Designing a minibinder against a mycobacterial N-acetyltransferase domain

Our target was an N-acetyltransferase domain-containing protein from Mycobacteriaceae, and the binder was a helical miniprotein of 94 residues.

Target sequence: MRPAMVEELRNALDDRQALEAVIGPVPDGWPETSDMFTYVIERLAEHPEEVDWRVYFFFDGDGVLVGSGGFQGPPDKDRAVEIGYEIAPSFQQRGLGTAAVSALVEQVRRSGAVGTVIARTATELNPSVRILKHLGFSNTGLAKAPDSDDDVWQWQLDV

Starting binder: SEVEKIMEKIEEAVKKIKEKFKPSEKLEELLEKLMELVNKEEYTIEILKAIAQAKFLIMYLLQKENPDNPDLKEVLKMMDDLISEILEQMDKMQ

The predicted pose of the binder on its target:
Amino acid sequence: MRPAMVEELRNALDDRQALEAVIGPVPDGWPETSDMFTYVIERLAEHPEEVDWRVYFFFDGDGVLVGSGGFQGPPDKDRAVEIGYEIAPSFQQRGLGTAAVSALVEQVRRSGAVGTVIARTATELNPSVRILKHLGFSNTGLAKAPDSDDDVWQWQLDV
Amino acid sequence: SEVEKIMEKIEEAVKKIKEKFKPSEKLEELLEKLMELVNKEEYTIEILKAIAQAKFLIMYLLQKENPDNPDLKEVLKMMDDLISEILEQMDKMQ
């Protein structure tokens, strides 16, 4: 994985050909989380030092873009970060979600700045639940999604 | 077997839920379906998946319907640990 640059995030939203010229083929159905890219573009314009704590692109062993993910921002005052990820539909069910979350956790460990990793999932059993459990996350109960009344499970990994 | 030990722990979890909570009609139905799956003579991957799904829905209803119950945190942790054991068994079968 590597951090996504602001121009790459802009091209992901509105110029697929320009993005593909830089990073190669972009899979269908990616990105699903385009609203987050808009926010991150604005945030990095004011705070470029946050680039390691925002969006990352994920590539497979052949250098092909398979998804994106990253952090909701730098560690907070309690030394916590929240992670999220998506794998493009054509690349799902190949262990790439586990690899993506593992890479994010490795970034957290290398930083030395984080004591807690937070994740959120839908409340139904889903592939993300299996990935988080495999990597040692514990379910800490229900929370509300940030922008809706939807219930989500909150997960925690102590680092 | 390890699967049978997991099923015994699930039975204990169901007992604790019935003792520490007043299950709603929907929650009682889910607990009954879970016990039906636990009492199968054979455990295929599909049965283990159904058990995990039922436990996850039970955890949701427990917290949604009993948010202030002081035993909730302990029971949720116990159920979460059992989900981990079930997922591990499914991985061994594949």

The target's site had a hydrophobic patch made of Leu125, Val129, Leu142, Trp153 and Trp155, along with polar residues including Thr123, Glu124, Arg130, Lys133, Asn139, Lys144 and Asp151. The binder met it with its third and fourth helices. As we go, any residue numbered above 94 is the target's, and the rest are the binder's.

All structures and outcomes here were computed, and none was measured. Each candidate was made from the best design so far, which I will call the template, and compared with it.

1. We began with Lys40Ala + Ala54Thr + Gln63Ile. Of the old residues, only Gln63, on helix 3, steadily touched the target, resting on Gly141 and Leu142 and hydrogen bonding to the latter's backbone. Predicted binding improved greatly, and this became the template. Ile63 gave up the hydrogen bond and lay against Leu142 and Trp153. A nonpolar side chain plausibly suited those neighbours, though the three replacements came together.

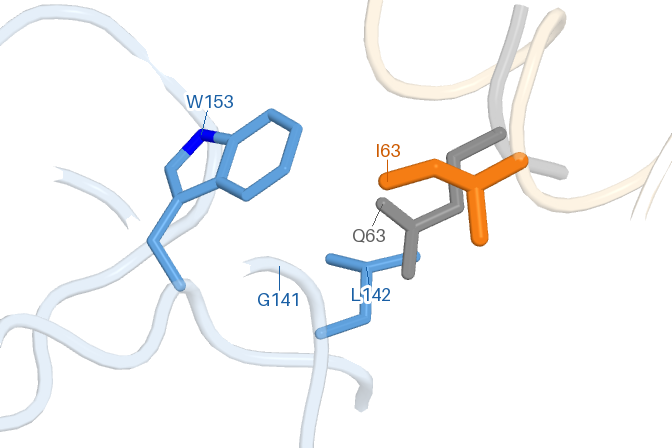
Gln63Ile beside Gly141, Leu142 and Trp153, with the old side chain gray, the new one orange and target residues blue. In every panel, a dashed line is a polar contact in that particular model; a bond that most other predictions lack is treated as absent in the text.

2. Next came Ile63Ala + Asp80Glu + Met90Gln. Ile63 had touched Leu142 and Trp153; on helix 4, Asp80 had paired with Lys133 and bonded to the Asn139 backbone, while Met90 grazed Arg130. The expected effect on affinity was detrimental. The new residues kept those partners, but Tyr60 lost Trp153, Gln53 lost Leu125 and Lys64 lost Leu142, suggesting that helix 3 sat less snugly.

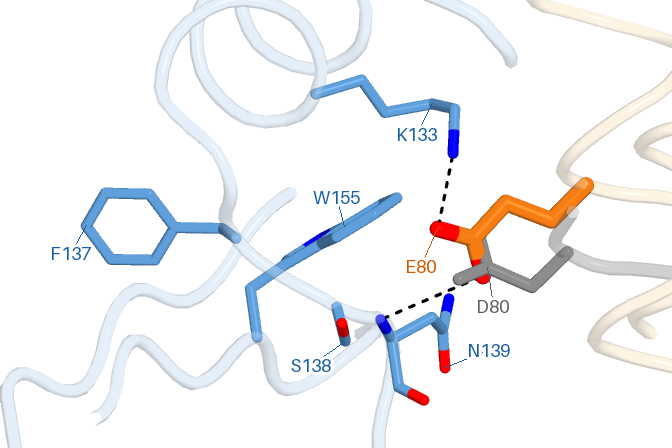
Asp80Glu near the target's Lys133, Asn139 and Trp155.

3. Ala52Pro + Phe56Tyr changed helix 3, where Ala52 had brushed Leu125 and Phe56 had covered Glu124, Leu125, Val129 and both tryptophans. Modelled engagement of the target waned. Tyr56 kept all but Glu124, and Pro52 made no lasting contact. Proline may have strained the helix, or the added hydroxyl may have suited the patch poorly.

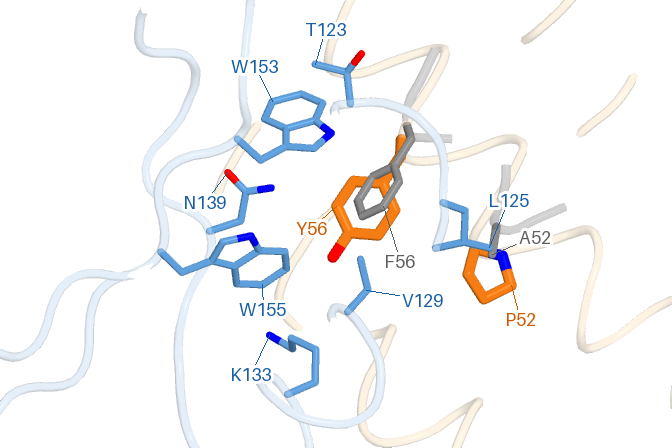
Ala52Pro + Phe56Tyr with the target's Leu125, Val129, Trp153 and Trp155.

4. Then came Tyr60Phe + Ile63Met + Met90Glu. Tyr60 had hydrogen bonded to Asp151 and shared Leu142 and Trp153 with Ile63; Met90 had just reached Arg130. In the prediction, this seemed to hurt binding. Phe60 and Met63 still packed, and Glu90 gained a salt bridge to Arg130. The bond lost with tyrosine's hydroxyl was one plausible cost.

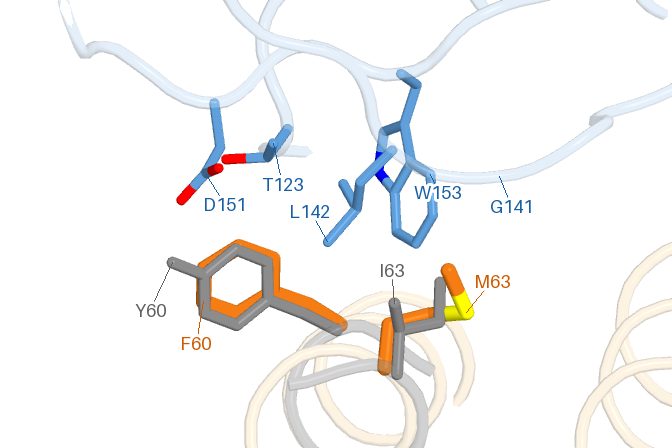
Tyr60Phe + Ile63Met beside the target's Leu142, Asp151 and Trp153.

5. Phe56Leu + Asp80Asn replaced the ring over the hydrophobic patch and the acid paired with Lys133. The model suggested much looser binding than the template's. No reliable bound arrangement emerged, so I cannot describe new contacts. Either the smaller side chain or the missing charge could have been responsible.

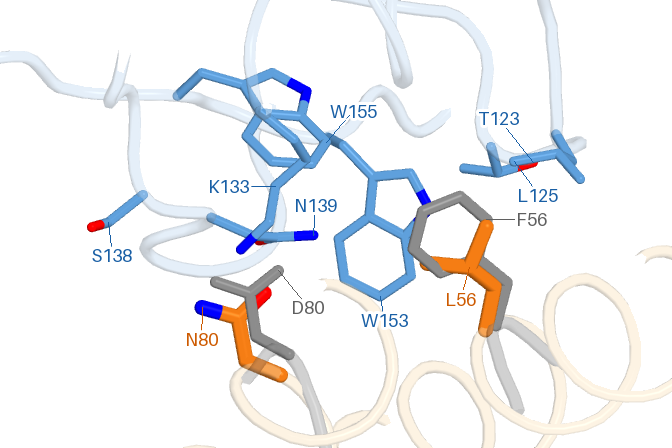
Phe56Leu + Asp80Asn with the target's Leu125, Lys133, Asn139 and Trp153.

6. Lys64Met + Asp80Glu again changed the partner of Lys133, along with a lysine that touched Leu142 and formed a salt bridge with Asp151. Predicted binding worsened sharply, and the binder could not be placed with confidence. Since Glu80 had kept its contacts in candidate 2, suspicion fell on losing the lysine.

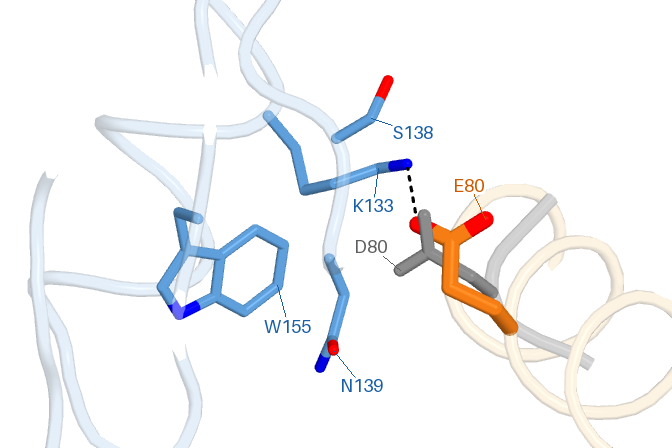
Asp80Glu among the target's Lys133, Ser138, Asn139 and Trp155.

7. Thr54Ala + Ile63Gln restored two starting residues. Thr54 had no steady partner, while Ile63 lay on Leu142 and Trp153. The computed effect on affinity was strongly detrimental. Gln63 recovered its backbone hydrogen bond but left Trp153. So Lys40Ala alone probably did not explain the first gain; nonpolar packing at 63 seemed likelier, although Thr54 may have contributed.

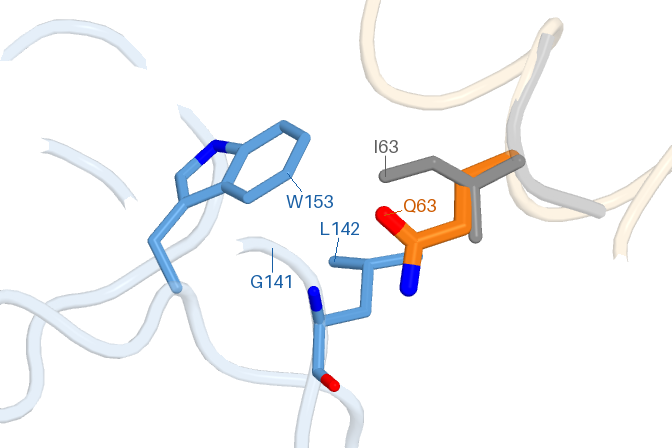
Ile63Gln next to the target's Gly141, Leu142 and Trp153.

8. Asp80Lys + Leu87Val altered helix 4, where Asp80 had held Lys133 and Asn139, and Leu87 had leaned on Arg130 and Lys133. Predicted engagement fell steeply, leaving no trustworthy pose. A positive charge facing Lys133 was probably repelled, and the shorter valine may have lost packing.

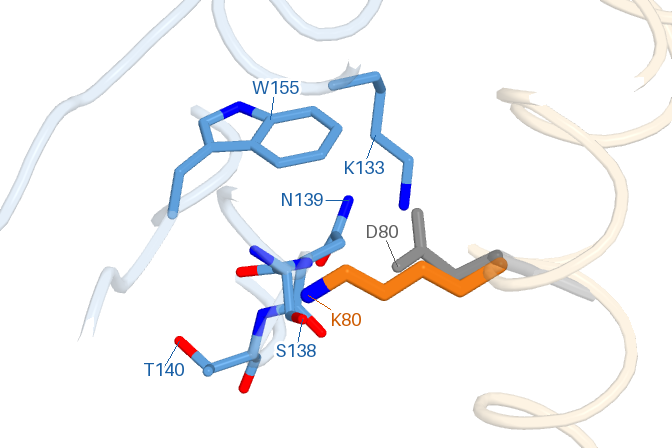
Asp80Lys, overlaid on the template's pose, near the target's Lys133 and Asn139.

9. Met59Gln + Lys64His replaced a methionine lying against Trp153 and the lysine paired with Asp151. This seemed to hurt modelled binding badly. The binder's placement was uncertain, but chemistry offered two possible reasons: glutamine brought a polar amide toward an aromatic surface, and histidine, being mostly neutral, would sustain a salt bridge poorly.

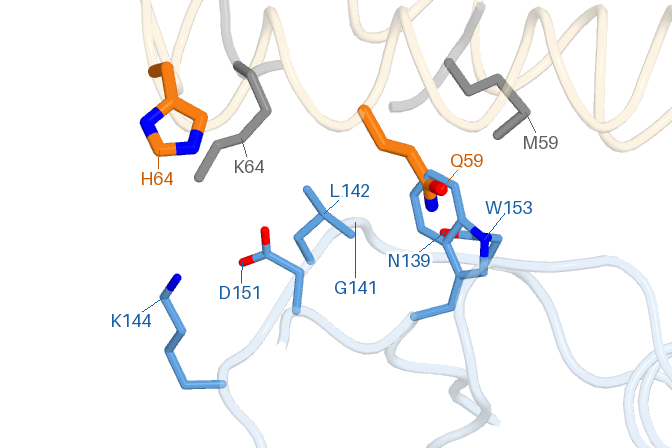
Met59Gln + Lys64His, laid onto the template's pose, with the target's Leu142, Asp151 and Trp153.

10. Phe56Leu + Ile63Val shrank two hydrophobic residues, one spanning Glu124, Leu125, Val129 and the tryptophans, the other touching Leu142 and Trp153. The modelled complex suggested tighter binding, and this became the template. Leu56 kept only Leu125 and Trp153, and Val63 only Leu142, so the contacts did not explain the gain. Looking back, Asp80Asn became the likelier problem in candidate 5.

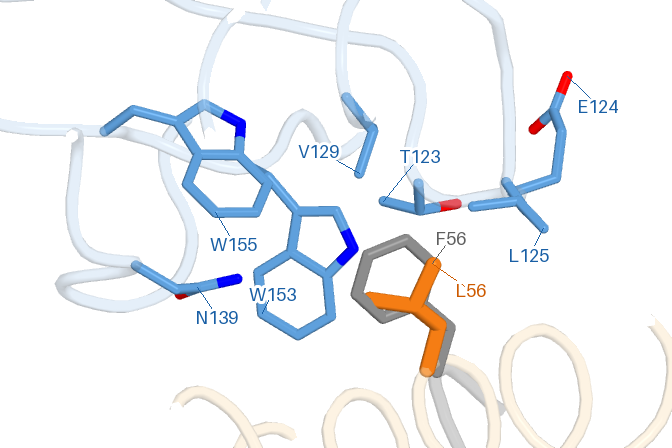
Phe56Leu facing the target's Leu125, Val129, Trp153 and Trp155.

11. Asp80Thr + Ser84Gln changed two partners of Lys133, which had held it by a salt bridge and a hydrogen bond respectively. Binding was predicted to worsen greatly. Thr80 touched Asn139 and Trp155 without the backbone bond, and Gln84 merely rested on Lys133. Asp81 took up a salt bridge to that lysine, apparently without making up the loss.

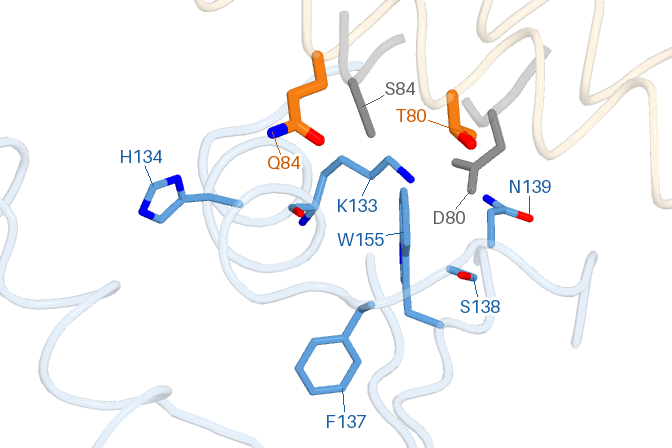
Asp80Thr + Ser84Gln beside the target's Lys133, Asn139 and Trp155.

12. Tyr60Gln + Lys64Asn replaced both partners of Asp151, each of which also touched Leu142. The expected effect on affinity was unfavorable. Both new amides hydrogen bonded to Asp151, but the salt bridge, the aromatic ring and the packing at 64 were gone. Hydrogen bonds alone seemed an incomplete substitute.

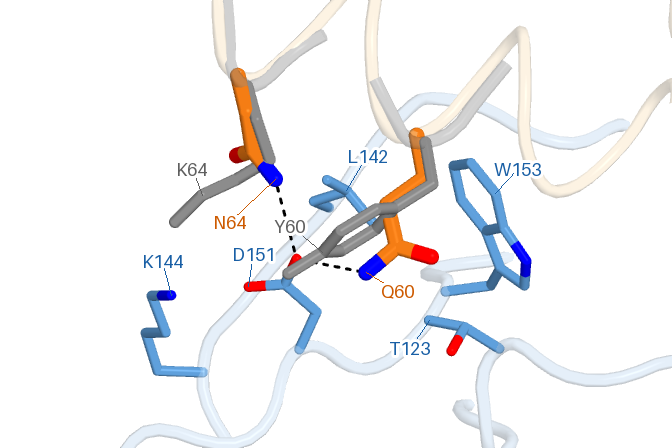
Tyr60Gln + Lys64Asn around the target's Leu142, Asp151 and Trp153.

13. With Leu56Met + Tyr60His, the outgoing leucine had touched Leu125 and Trp153, and the tyrosine Thr123, Leu142, Asp151 and Trp153. Computed engagement weakened. His60 preserved those contacts, including the hydrogen bond, while Met56 traded Trp153 for Val129. Methionine's flexibility or histidine's smaller, more polar ring might have been the cost.

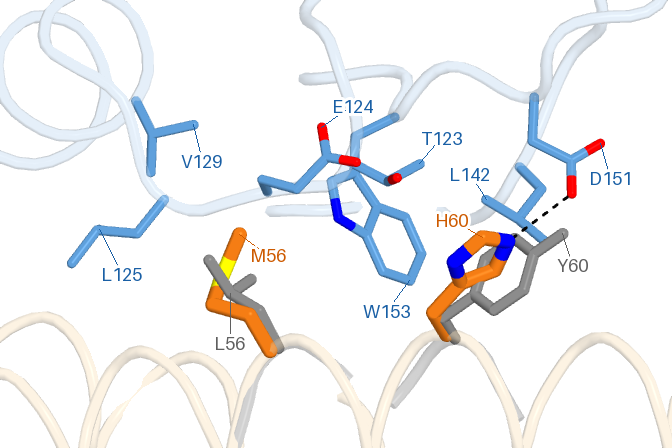
Leu56Met + Tyr60His with the target's Leu125, Val129, Asp151 and Trp153.

14. Gln53Glu + Lys64Trp changed a glutamine resting on Leu125 and the lysine bridging to Asp151. The pair appeared to harm predicted binding severely. Glu53 stayed on Leu125, but Trp64 only skimmed Asp151 and did not pack against Leu142. Bulk apparently could not replace charge, though an acid beside Leu125 may also have hurt.

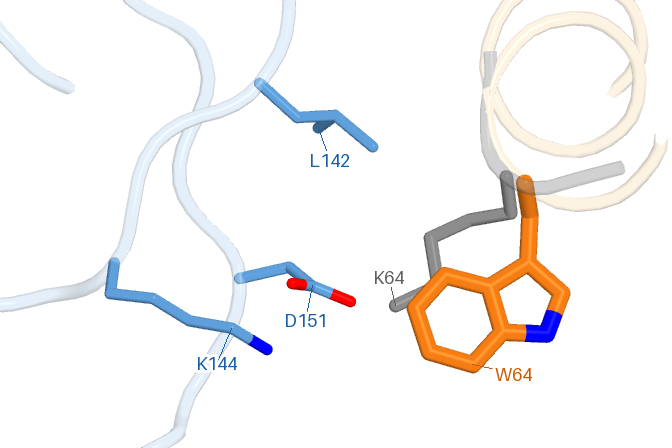
Lys64Trp near the target's Leu142, Lys144 and Asp151.

15. Leu56Phe + Lys64Met replaced the leucine on Leu125 and Trp153, and that same lysine, which also sat near the like-charged Lys144. The modelled complex pointed to far looser binding. Phe56 spread across the patch again, and Met64 kept Leu142 without the salt bridge. Broader packing and relief from Lys144 did not seem to compensate for losing Asp151.

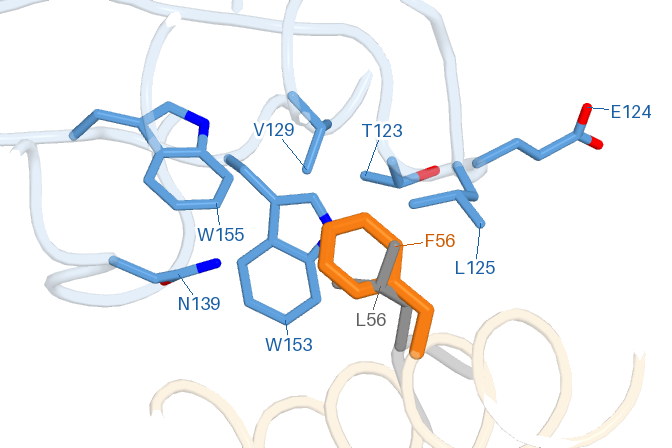
Leu56Phe over the target's Leu125, Val129, Trp153 and Trp155.

16. In Val63Arg + Asp91Glu, the old valine had touched Leu142 and the old aspartate had paired with Arg130. Predicted binding became much worse. The binder shifted: Arg63 bonded to the Asn139 backbone, Glu91 touched Arg130 without a salt bridge, Leu56 left Leu125 and Met59 left Trp153. A long, charged residue probably fitted poorly against Leu142.

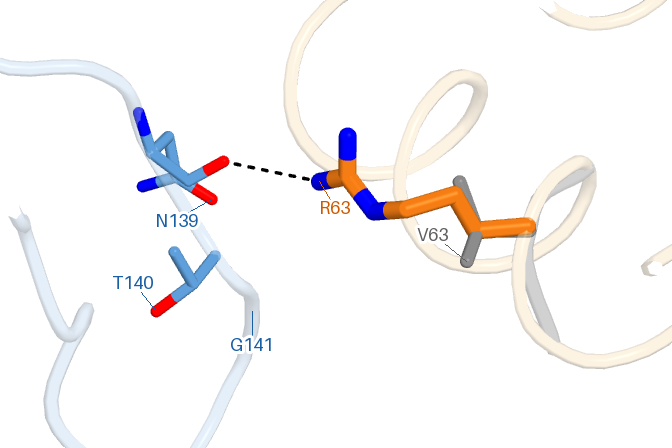
Val63Arg by the target's Asn139, Thr140 and Gly141, with the old binder laid onto the new pose.

17. Lys49Glu + Ser84Gly replaced a helix 3 lysine that hardly reached Leu125 and the serine hydrogen bonded to Lys133. The expected effect on affinity was beneficial, and this became the template. Glu49 formed a salt bridge with Arg130 as Asp91 lost its own, and Gly84 only grazed Lys133. Turning a positive charge negative near Arg130 likely helped, although glycine's part was not separated.

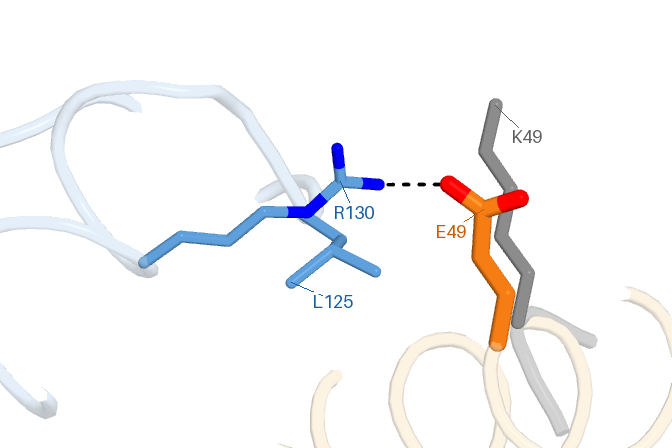
Lys49Glu with the target's Leu125 and Arg130.

18. Lys18Pro + Leu76Phe changed residues in helices 1 and 4, neither in steady contact with the target. Modelled engagement dropped sharply, and no dependable complex emerged. Proline may have disrupted its helix, or phenylalanine may have crowded the fold.

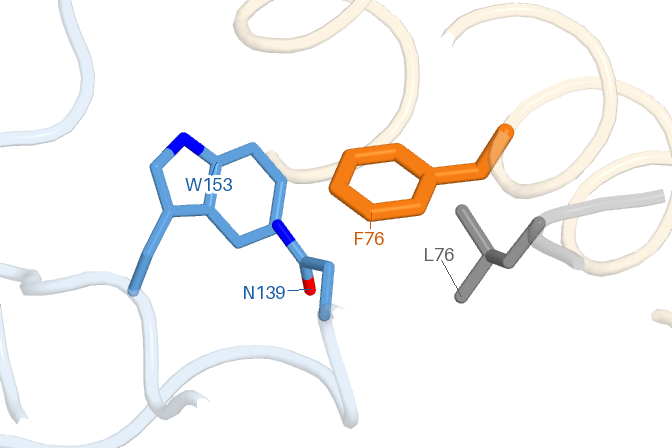
Leu76Phe, superimposed on the template's pose, with the target's Asn139 and Trp153.

The best design overall was therefore candidate 17, with a confidently modelled interface and predicted binding far better than the start's. It carried Lys40Ala + Lys49Glu + Ala54Thr + Phe56Leu + Gln63Val + Ser84Gly.

Final binder: SEVEKIMEKIEEAVKKIKEKFKPSEKLEELLEKLMELVNAEEYTIEILEAIAQTKLLIMYLLVKENPDNPDLKEVLKMMDDLIGEILEQMDKMQ

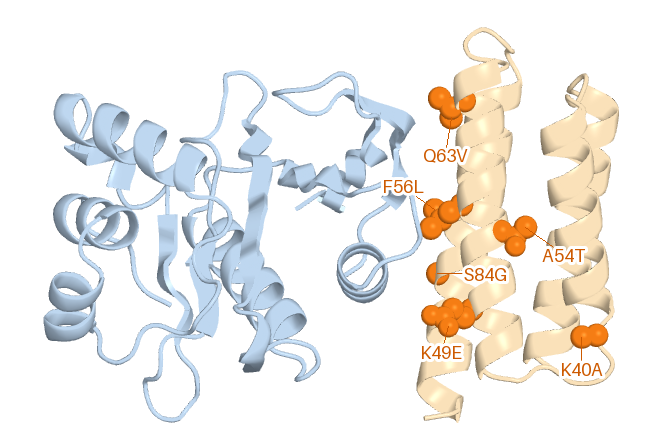
The whole final complex, with the target pale blue, the binder pale orange and side chains differing from the start as orange spheres.

So what did this target want? Bearing in mind that replacements always came in groups, the predictions favored moderately sized hydrophobic residues along helix 3: Leu56 on Leu125 and Trp153, Met59 on Trp153, and Val63 on Leu142. Beside them they favored Tyr60, offering both a ring for packing and a hydrogen bond to Asp151. Gln53 and Leu87 supplied further packing.

Around that core, the predictions favored complementary charges: Lys64 for Asp151, Asp80 for Lys133 and the Asn139 backbone, and Glu49 for Arg130. Every candidate that replaced Tyr60, Lys64 or Asp80 fared worse. The predictions also went against candidates with polar residues at 59 or 63, or with proline in a helix, and more contact did not reliably mean better predicted binding.